# Substitutions in a minibinder for YacG

The target is the bacterial DNA gyrase inhibitor YacG.

Target sequence: MKAFENIIKKIFGARVRALRTEKGWSQADFAFECGLHRTYIGAVERGEHDISLENIKKIADTFRVDIAELF

Starting binder sequence: SELEKIAKELKERREKLKKEFEEIKKIFAGMEPTEEAKEILAFTDHLLKQFDKIVESYKKTGMKALKEELEVILDGIEEMNELLMEMAKQ

This is the structural model for those sequences.
């Protein structure tokens, strides 16, 4: 199951990175827009960090997308 | 173009992984999958559908960043097929 969880984190991170770059935002810009720390955003995009539901919602709200679009 | 060549290669890889997933589903049809296996099966199906949605978006936007995202999705599908096959042999 740890392998499955790691795959989900990689998929989520890749999706976040794609949406951020589509907006033309740096990681720092995106972190500011979300109210999250820049280093946290970097780790999230690389699939290296567990993501709380609260932070998933902040990211979805920042992109103005449904949470399901992040997976 | 370079983007069309990349898209063709990714679609071919997607089709290979889909065929492998279909064979895996046949194996699980002959057994009762664990809850873990059910989750992986469902998410693998989801990723195949997500690939197709992103490819359609690529045709509209032409963004090269889609290549990197599609490769991560295909890598995920490949790893899930490997997990499922290993689980089917237990």
């Amino acid at each position: 199951m740890k392998a499955f969880e790691n795959i989900i984190k990689k998929i989520f991170g890749a999706r976040v990175r794609a949406l951020r770059t589509e907006k033309g935002w740096s990681q720092a810009d995106f972190a500011f827009e979300c109210g999250l720390h820049r280093t946290y955003i970097g780790a999230v995009e690389r699939g290296e960090h567990d993501i709380s539901l609260e932070n998933i919602k902040k990211i979805a709200d920042t992109f103005r997308v449904d949470i399901a679009e992040l997976f | 173009s370079e983007l069309e060549k990349i898209a063709k290669e990714l679609k071919e890889r997607r089709e290979k992984l889909k065929k492998e997933f279909e064979e895996i589903k046949k194996i699980f049809a002959g057994m009762e999958p664990t809850e873990e296996a059910k989750e992986i099966l469902a998410f693998t199906d989801h990723l195949l559908k997500q690939f197709d949605k992103i490819v359609e978006s690529y045709k509209k936007t032409g963004m090269k960043a889609l290549k990197e995202e599609l490769e991560v999705i295909l890598d995920g599908i490949e790893e899930m097929n490997e997990l499922l096959m290993e689980m089917a042999k237990q």

All structures here are computer models, and the binding outcomes are predictions drawn from them, not measurements.

## Around the target's N-terminus

Design 1 changes the binder's leucine 83 to methionine, in helix 3. How does it compare with the reference, the best design so far, which here is the starting binder?

Result: Predicted affinity is much higher, and this design becomes the reference. Leu83 rests against the target's Ala3, while Met83 also reaches Phe4. The longer, flexible side chain probably covers more of this hydrophobic patch. Elsewhere, the binder's Glu69 gains contact with the target's Ala14.

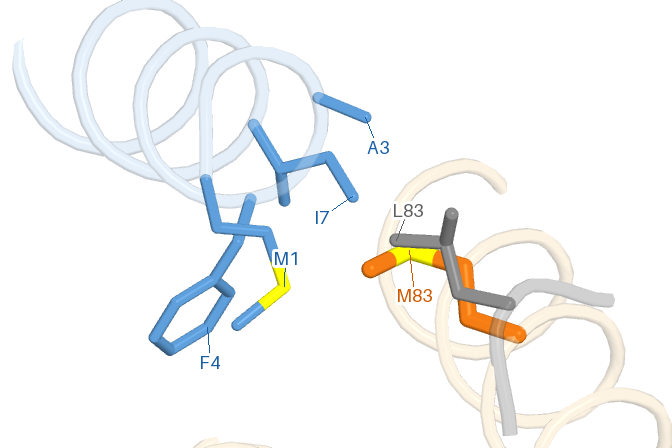
Leucine 83 to methionine beside the target's Met1, Ala3, Phe4 and Ile7, with the old side chain gray, the new one orange and target residues blue. Dashes in these pictures mark polar contacts in a single prediction; the discussion ignores those that don't recur across predictions.

Design 2 changes glutamate 39 to aspartate, in helix 2. What does a shorter acid do here?

Result: Predicted affinity is essentially unchanged, and Glu39 stays. Glutamate only grazes the target's Phe4 and aspartate sits more snugly against it, but a small charged group presumably gains little from an aromatic face.

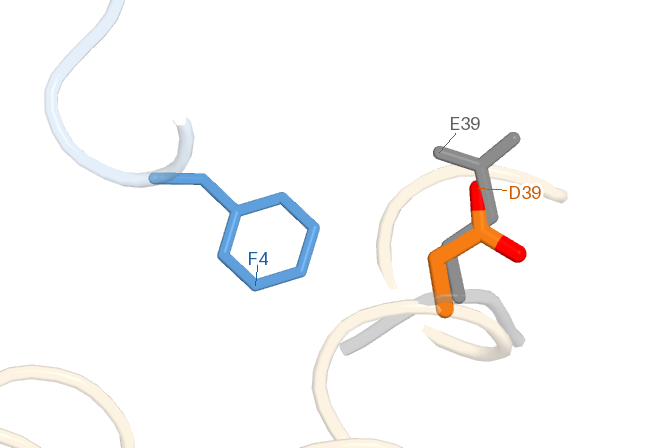
Glutamate 39 to aspartate, with the target's Phe4.

Design 3 changes isoleucine 40 to leucine, also in helix 2. How does the isomer fare?

Result: It underperforms in silico, so Ile40 remains. Isoleucine lies against the target's Phe4, and leucine touches Met1 as well. The added contact does not explain the decline; isoleucine's branching may simply fit better.

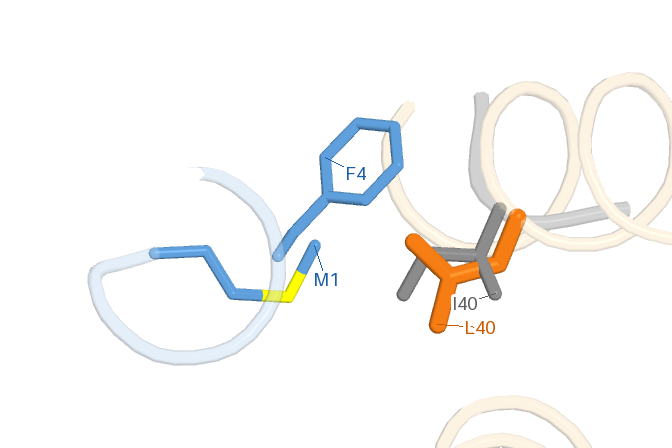
Isoleucine 40 to leucine, with the target's Met1 and Phe4.

## Helix 3 and the loop before it

Design 4 changes the binder's glutamate 69 to isoleucine, in helix 3. What follows from replacing an acid with a hydrocarbon?

Result: The substitution is predicted to destabilize the complex and is dropped. Glu69 lies along the target's Ala14, Arg15 and Ala18 and forms a salt bridge with Arg15. Isoleucine keeps only Ala14. Losing the charge pair and its surrounding packing probably outweighs a new contact between the binder's Met63 and the target's Glu22.

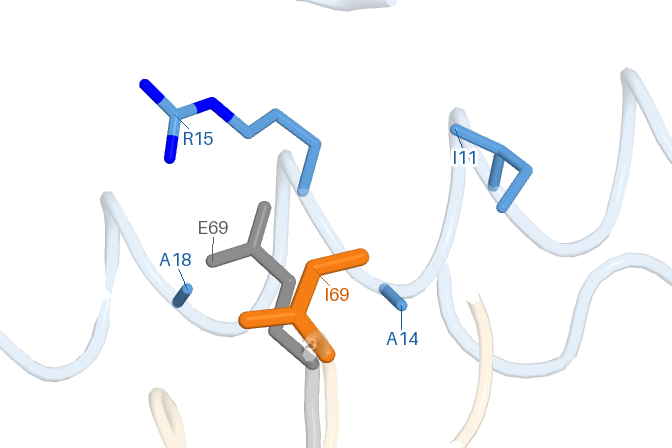
Glutamate 69 to isoleucine, with the target's Ile11, Ala14, Arg15 and Ala18.

Design 5 changes glutamate 79 to phenylalanine, further along helix 3. How does an aromatic ring fare here?

Result: Predicted affinity is much lower, and Glu79 is retained. Glutamate touches the target's Ile7. The ring adds the target's Ala3, but the binder's Met83 loses its own contact with that residue, which suggests crowding. The binder's Gln50 gains a hydrogen bond to the backbone of the target's Phe71, evidently without compensating.

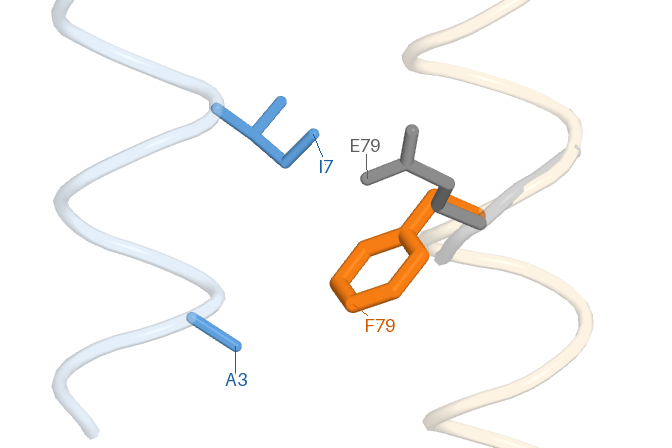
Glutamate 79 to phenylalanine, with the target's Ala3 and Ile7.

Design 6 changes glutamine 50 to alanine in helix 2, and alanine 65 to tyrosine and leucine 66 to tyrosine in helix 3. What is their joint effect?

Result: The design outperforms the reference by a wide margin in silico and replaces it. Gln50 only brushes the target's Arg15, Glu69 and Phe71, and Ala50 has no lasting contact. Neither Ala65 nor Leu66 engages the target steadily, whereas Tyr65 lies against its Ala18, Thr21 and Glu22, and Tyr66 hydrogen-bonds to Glu22. Extending the interface plausibly helps, but no single substitution can be credited.

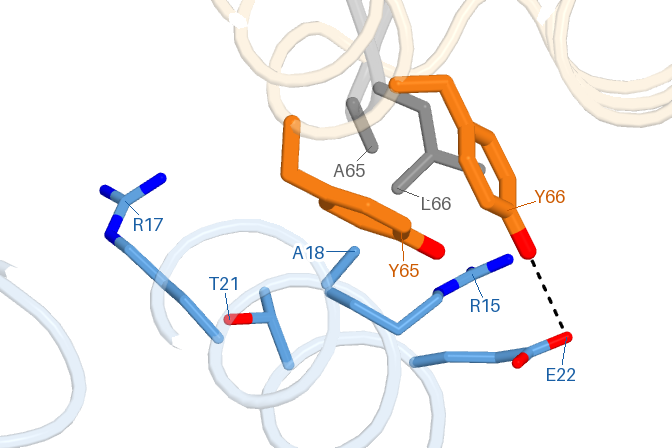
Alanine 65 to tyrosine and leucine 66 to tyrosine, with the target's Arg15, Arg17, Ala18, Thr21 and Glu22.

Design 7 changes methionine 63 to isoleucine, in the loop before helix 3. What happens to the complex?

Result: Its predicted stability stays about the same, and Met63 is kept. Ile63 touches the target's Glu22, where methionine has no steady contact. The binder's Tyr65 trades Glu22 for the target's Arg17, and Tyr66 settles against Ala18 and Glu22. The rearrangement appears to bring no net benefit.

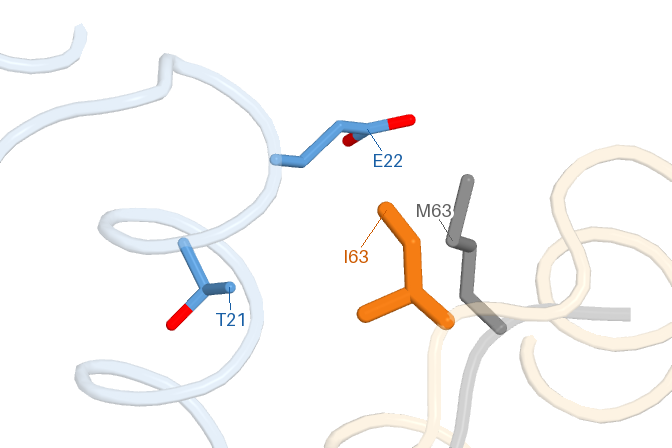
Methionine 63 to isoleucine, with the target's Thr21 and Glu22.

## Helix 2 and the ends of helix 3

Design 8 changes leucine 47 to phenylalanine in helix 2, and tyrosine 65 to asparagine and glutamate 68 to valine in helix 3. How does the combination compare?

Result: It is predicted to destabilize the complex greatly and is discarded. Leu47 touches the target's Ile11, and Phe47 adds Ile8 and Phe71. However, the binder's Phe43 and Ile73 lose Ile11, and Met83 loses the target's Ala3, although Glu39 gains Phe4. Asn65 gives up the tyrosine's contacts, and Val68 cannot form Glu68's salt bridge with the target's Arg17. Crowding and the lost charge pair are both plausible causes, and this design cannot separate them.

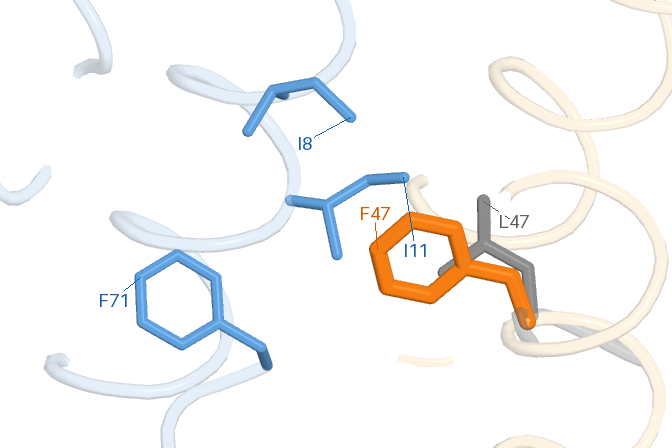
Leucine 47 to phenylalanine, with the target's Ile8, Ile11 and Phe71.

Design 9 changes lysine 89 to alanine, near the end of helix 3. Does removing this charge matter?

Result: The design performs on a par with the reference in silico, and Lys89 stays. Neither side chain has a steady target contact, which probably explains the indifference.

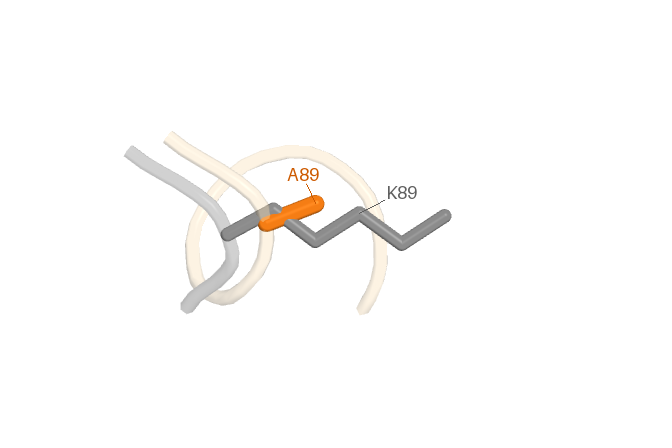
Lysine 89 to alanine, with no target residue near enough to draw.

Design 10 changes glutamate 36 to phenylalanine, in helix 2. What does a ring do at this position?

Result: Predicted affinity holds level, so the reference keeps Glu36. Glutamate rests on the target's Met1, and phenylalanine touches Phe4 too. Other binder residues already surround Phe4, so further coverage may add little.

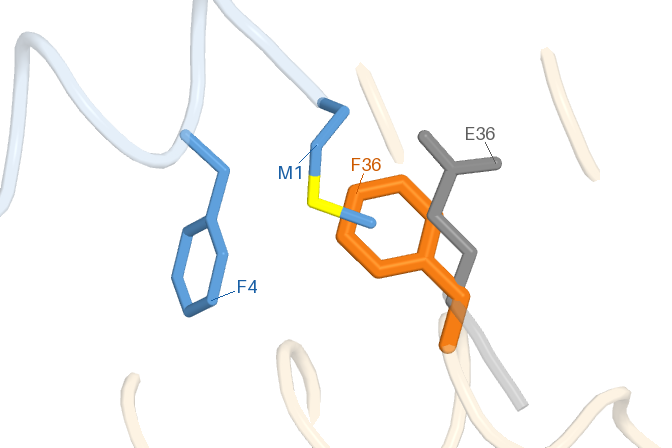
Glutamate 36 to phenylalanine, with the target's Met1 and Phe4.

Design 11 changes tyrosine 65 to alanine, restoring the starting residue. How does the reversal fare?

Result: It outperforms the reference in silico and takes its place. Ala65 keeps the tyrosine's contacts with the target's Ala18 and Thr21, losing only Glu22. The binder's Met63 now reaches Thr21 and Glu22, and Tyr66 gains Ala18. A small side chain seems to let its neighbors approach. The benefit in design 6 therefore likely comes from Ala50, Tyr66 or both.

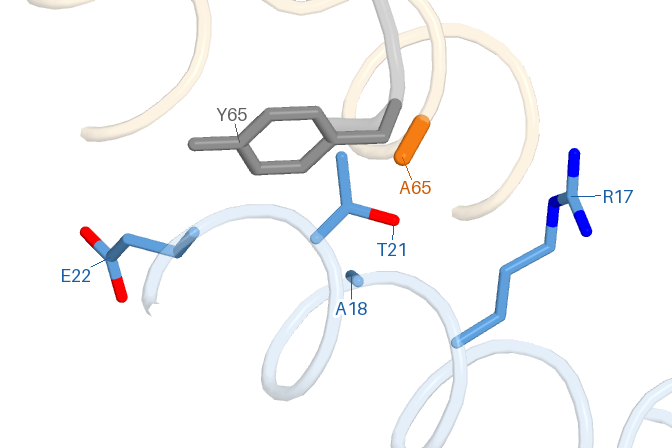
Tyrosine 65 to alanine, with the target's Arg17, Ala18, Thr21 and Glu22.

## The edges of the interface

Design 12 changes glutamate 20 to lysine in helix 1, methionine 63 to lysine in the loop, and methionine 83 to glutamate in helix 3. What do these charges do together?

Result: Predicted affinity is lower, and none is carried forward. Position 20 has no steady target contact with either residue. Lys63 keeps the target's Glu22 but loses Thr21. Glu83 merely skims the target's Met1 and Ala3, where Met83 packs against Ala3 and Phe4. Lost hydrophobic packing would agree with design 1, though the substitutions are not separated here.

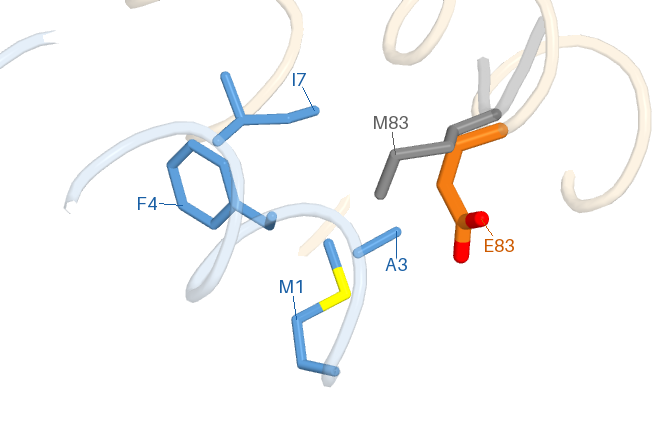
Methionine 83 to glutamate, with the target's Met1, Ala3, Phe4 and Ile7.

Design 13 changes glutamate 39 to aspartate again, this time in the current reference. What is the effect in this setting?

Result: The complex is predicted to be about as stable as before, and Glu39 remains. Both acids now lie against the target's Phe4, so the shortening leaves that contact intact.

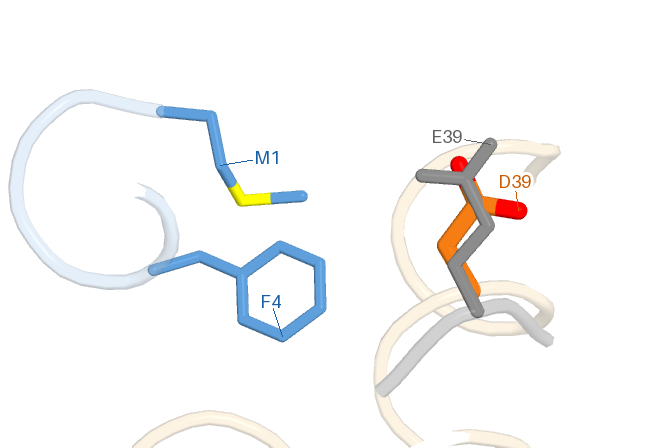
Glutamate 39 to aspartate, with the target's Met1 and Phe4.

Design 14 changes glutamate 39 to glutamine. What happens when the length stays and the charge goes?

Result: Predicted affinity is again similar, and the reference stands. Glutamine touches the target's Phe4 just as glutamate does. Among the polar residues tried here, neither length nor charge seems important.

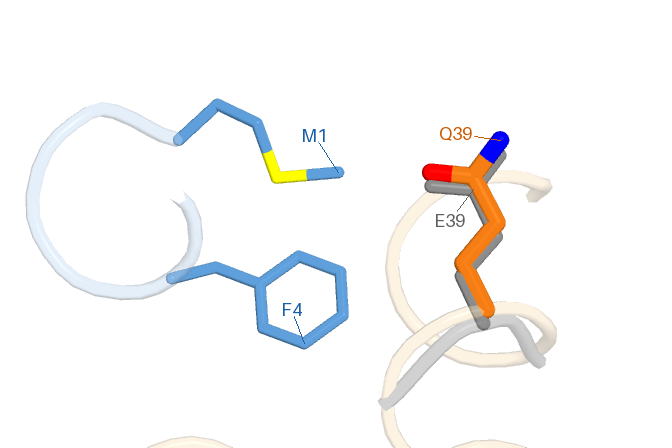
Glutamate 39 to glutamine, with the target's Met1 and Phe4.

## The middle of helix 3

Design 15 changes the binder's glutamate 69 to aspartate. How does the shorter acid compare at this position?

Result: It underperforms severely in silico and is rejected. Glu69 packs against the target's Ala14 and Arg15 and pairs with Arg15, while Asp69 instead touches and pairs with Arg17. The binder's Ala65 loses the target's Ala18 and Thr21, and His46 loses its packing against Phe71. Together with design 4, this suggests that the position needs both a negative charge and the reach to deliver it to Arg15.

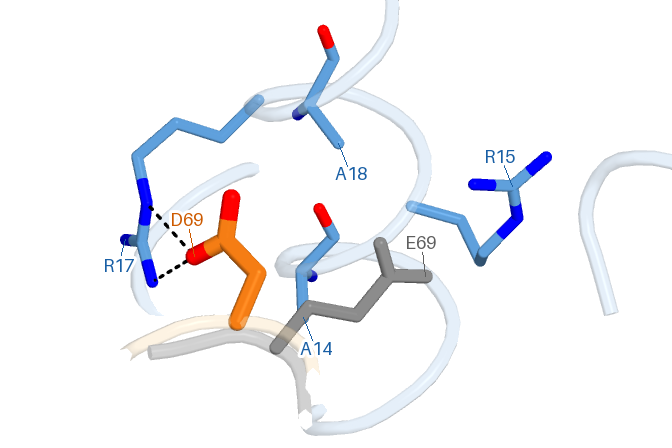
Glutamate 69 to aspartate, with the target's Ala14, Arg15, Arg17 and Ala18.

Design 16 changes methionine 80 to tyrosine. What does the larger side chain do?

Result: Predicted affinity is lower, so Met80 stays. Both residues contact the target's Phe4 and Ile7, and tyrosine adds a hydrogen bond to the Phe4 backbone. The binder's Phe43 also loses the target's Ile11. A bulky ring with a polar tip may be awkward in this hydrophobic cluster, though the contacts alone do not settle the cause.

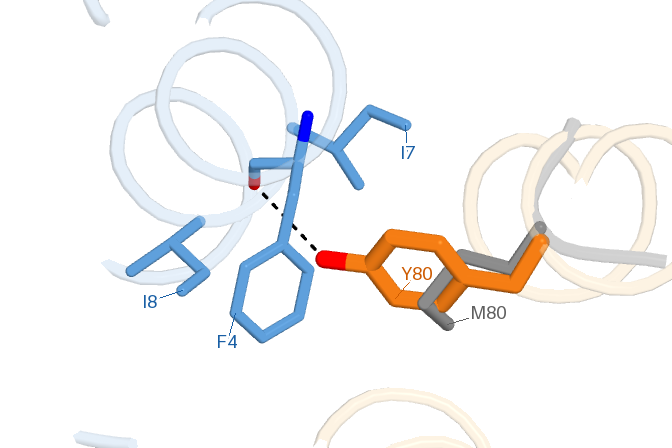
Methionine 80 to tyrosine, with the target's Phe4, Ile7 and Ile8.

Design 17 changes isoleucine 73 to arginine. How does a long, positive side chain fare?

Result: The substitution is predicted to stabilize the complex, and this design becomes the reference. Arg73 keeps isoleucine's contact with the target's Ile11 and adds a hydrogen bond to the backbone of Phe71, the target's last residue. The binder's Lys53 gains a salt bridge with the target's Glu69, and the binder's own Glu69 regains the target's Ala18. These gains apparently outweigh the like charge of the target's Arg15 nearby, and the packing lost by the binder's His46 on Phe71 and Ile54 on Arg15.

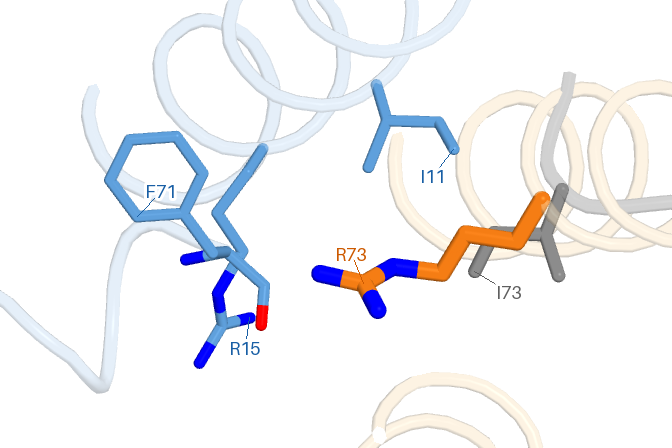
Isoleucine 73 to arginine, with the target's Ile11, Arg15 and Phe71.

Design 18 changes methionine 80 to isoleucine. What does a branched hydrocarbon do here?

Result: It roughly matches the reference in silico, and Met80 is retained. Isoleucine preserves the contacts with the target's Phe4 and Ile7. The binder's His46 gains packing on the target's Phe71 and a hydrogen bond to the Ala68 backbone, while Phe43 and Arg73 lose the target's Ile11 and Met83 loses Ala3. These shifts seem to cancel. Since Phe43 loses Ile11 here too, that loss is unlikely to explain design 16 by itself.

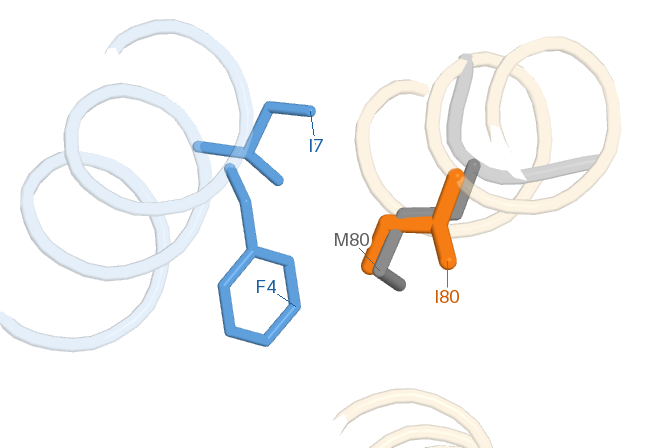
Methionine 80 to isoleucine, with the target's Phe4 and Ile7.

## What this target wants from a binder

Design 17 is the best overall, with a confidently modeled interface and much higher predicted affinity than the starting binder. It carries glutamine 50 to alanine, leucine 66 to tyrosine, isoleucine 73 to arginine and leucine 83 to methionine.

Final binder sequence: SELEKIAKELKERREKLKKEFEEIKKIFAGMEPTEEAKEILAFTDHLLKAFDKIVESYKKTGMKAYKEELEVRLDGIEEMNEMLMEMAKQ

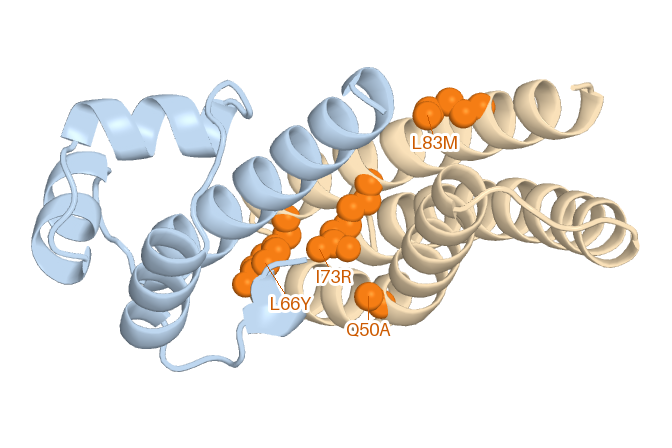
The final complex, with the target pale blue, the binder pale orange and side chains that differ from the start as orange spheres.

The predictions favor close hydrophobic packing over the target's Ala3, Phe4, Ile7, Ile8 and Ile11, supplied by the binder's Ile40, Phe43, Leu47, Val72, Met80 and Met83. Position 83 does best with flexible methionine, position 40 prefers isoleucine to leucine, and position 80 accepts methionine or isoleucine.

Around this core, they favor polar side chains with enough reach. The binder's Glu69 pairs with the target's Arg15, and Arg73 spans from Ile11 to the Phe71 backbone. A small Ala65 suits the target's Ala18 and Thr21. The binder's Tyr66 hydrogen-bonds to the target's Glu22 and Glu68 pairs with Arg17, although neither position is tested alone.

The predictions argue against shortening or neutralizing the binder's Glu69, and against aromatic bulk at positions 65, 79 and 80. Phe47 and Glu83 are suspect, but appear only in combinations. Positions 36, 39, 63 and 89 tolerate the single substitutions tried, and an extra contact is not in itself a reason to expect tighter binding.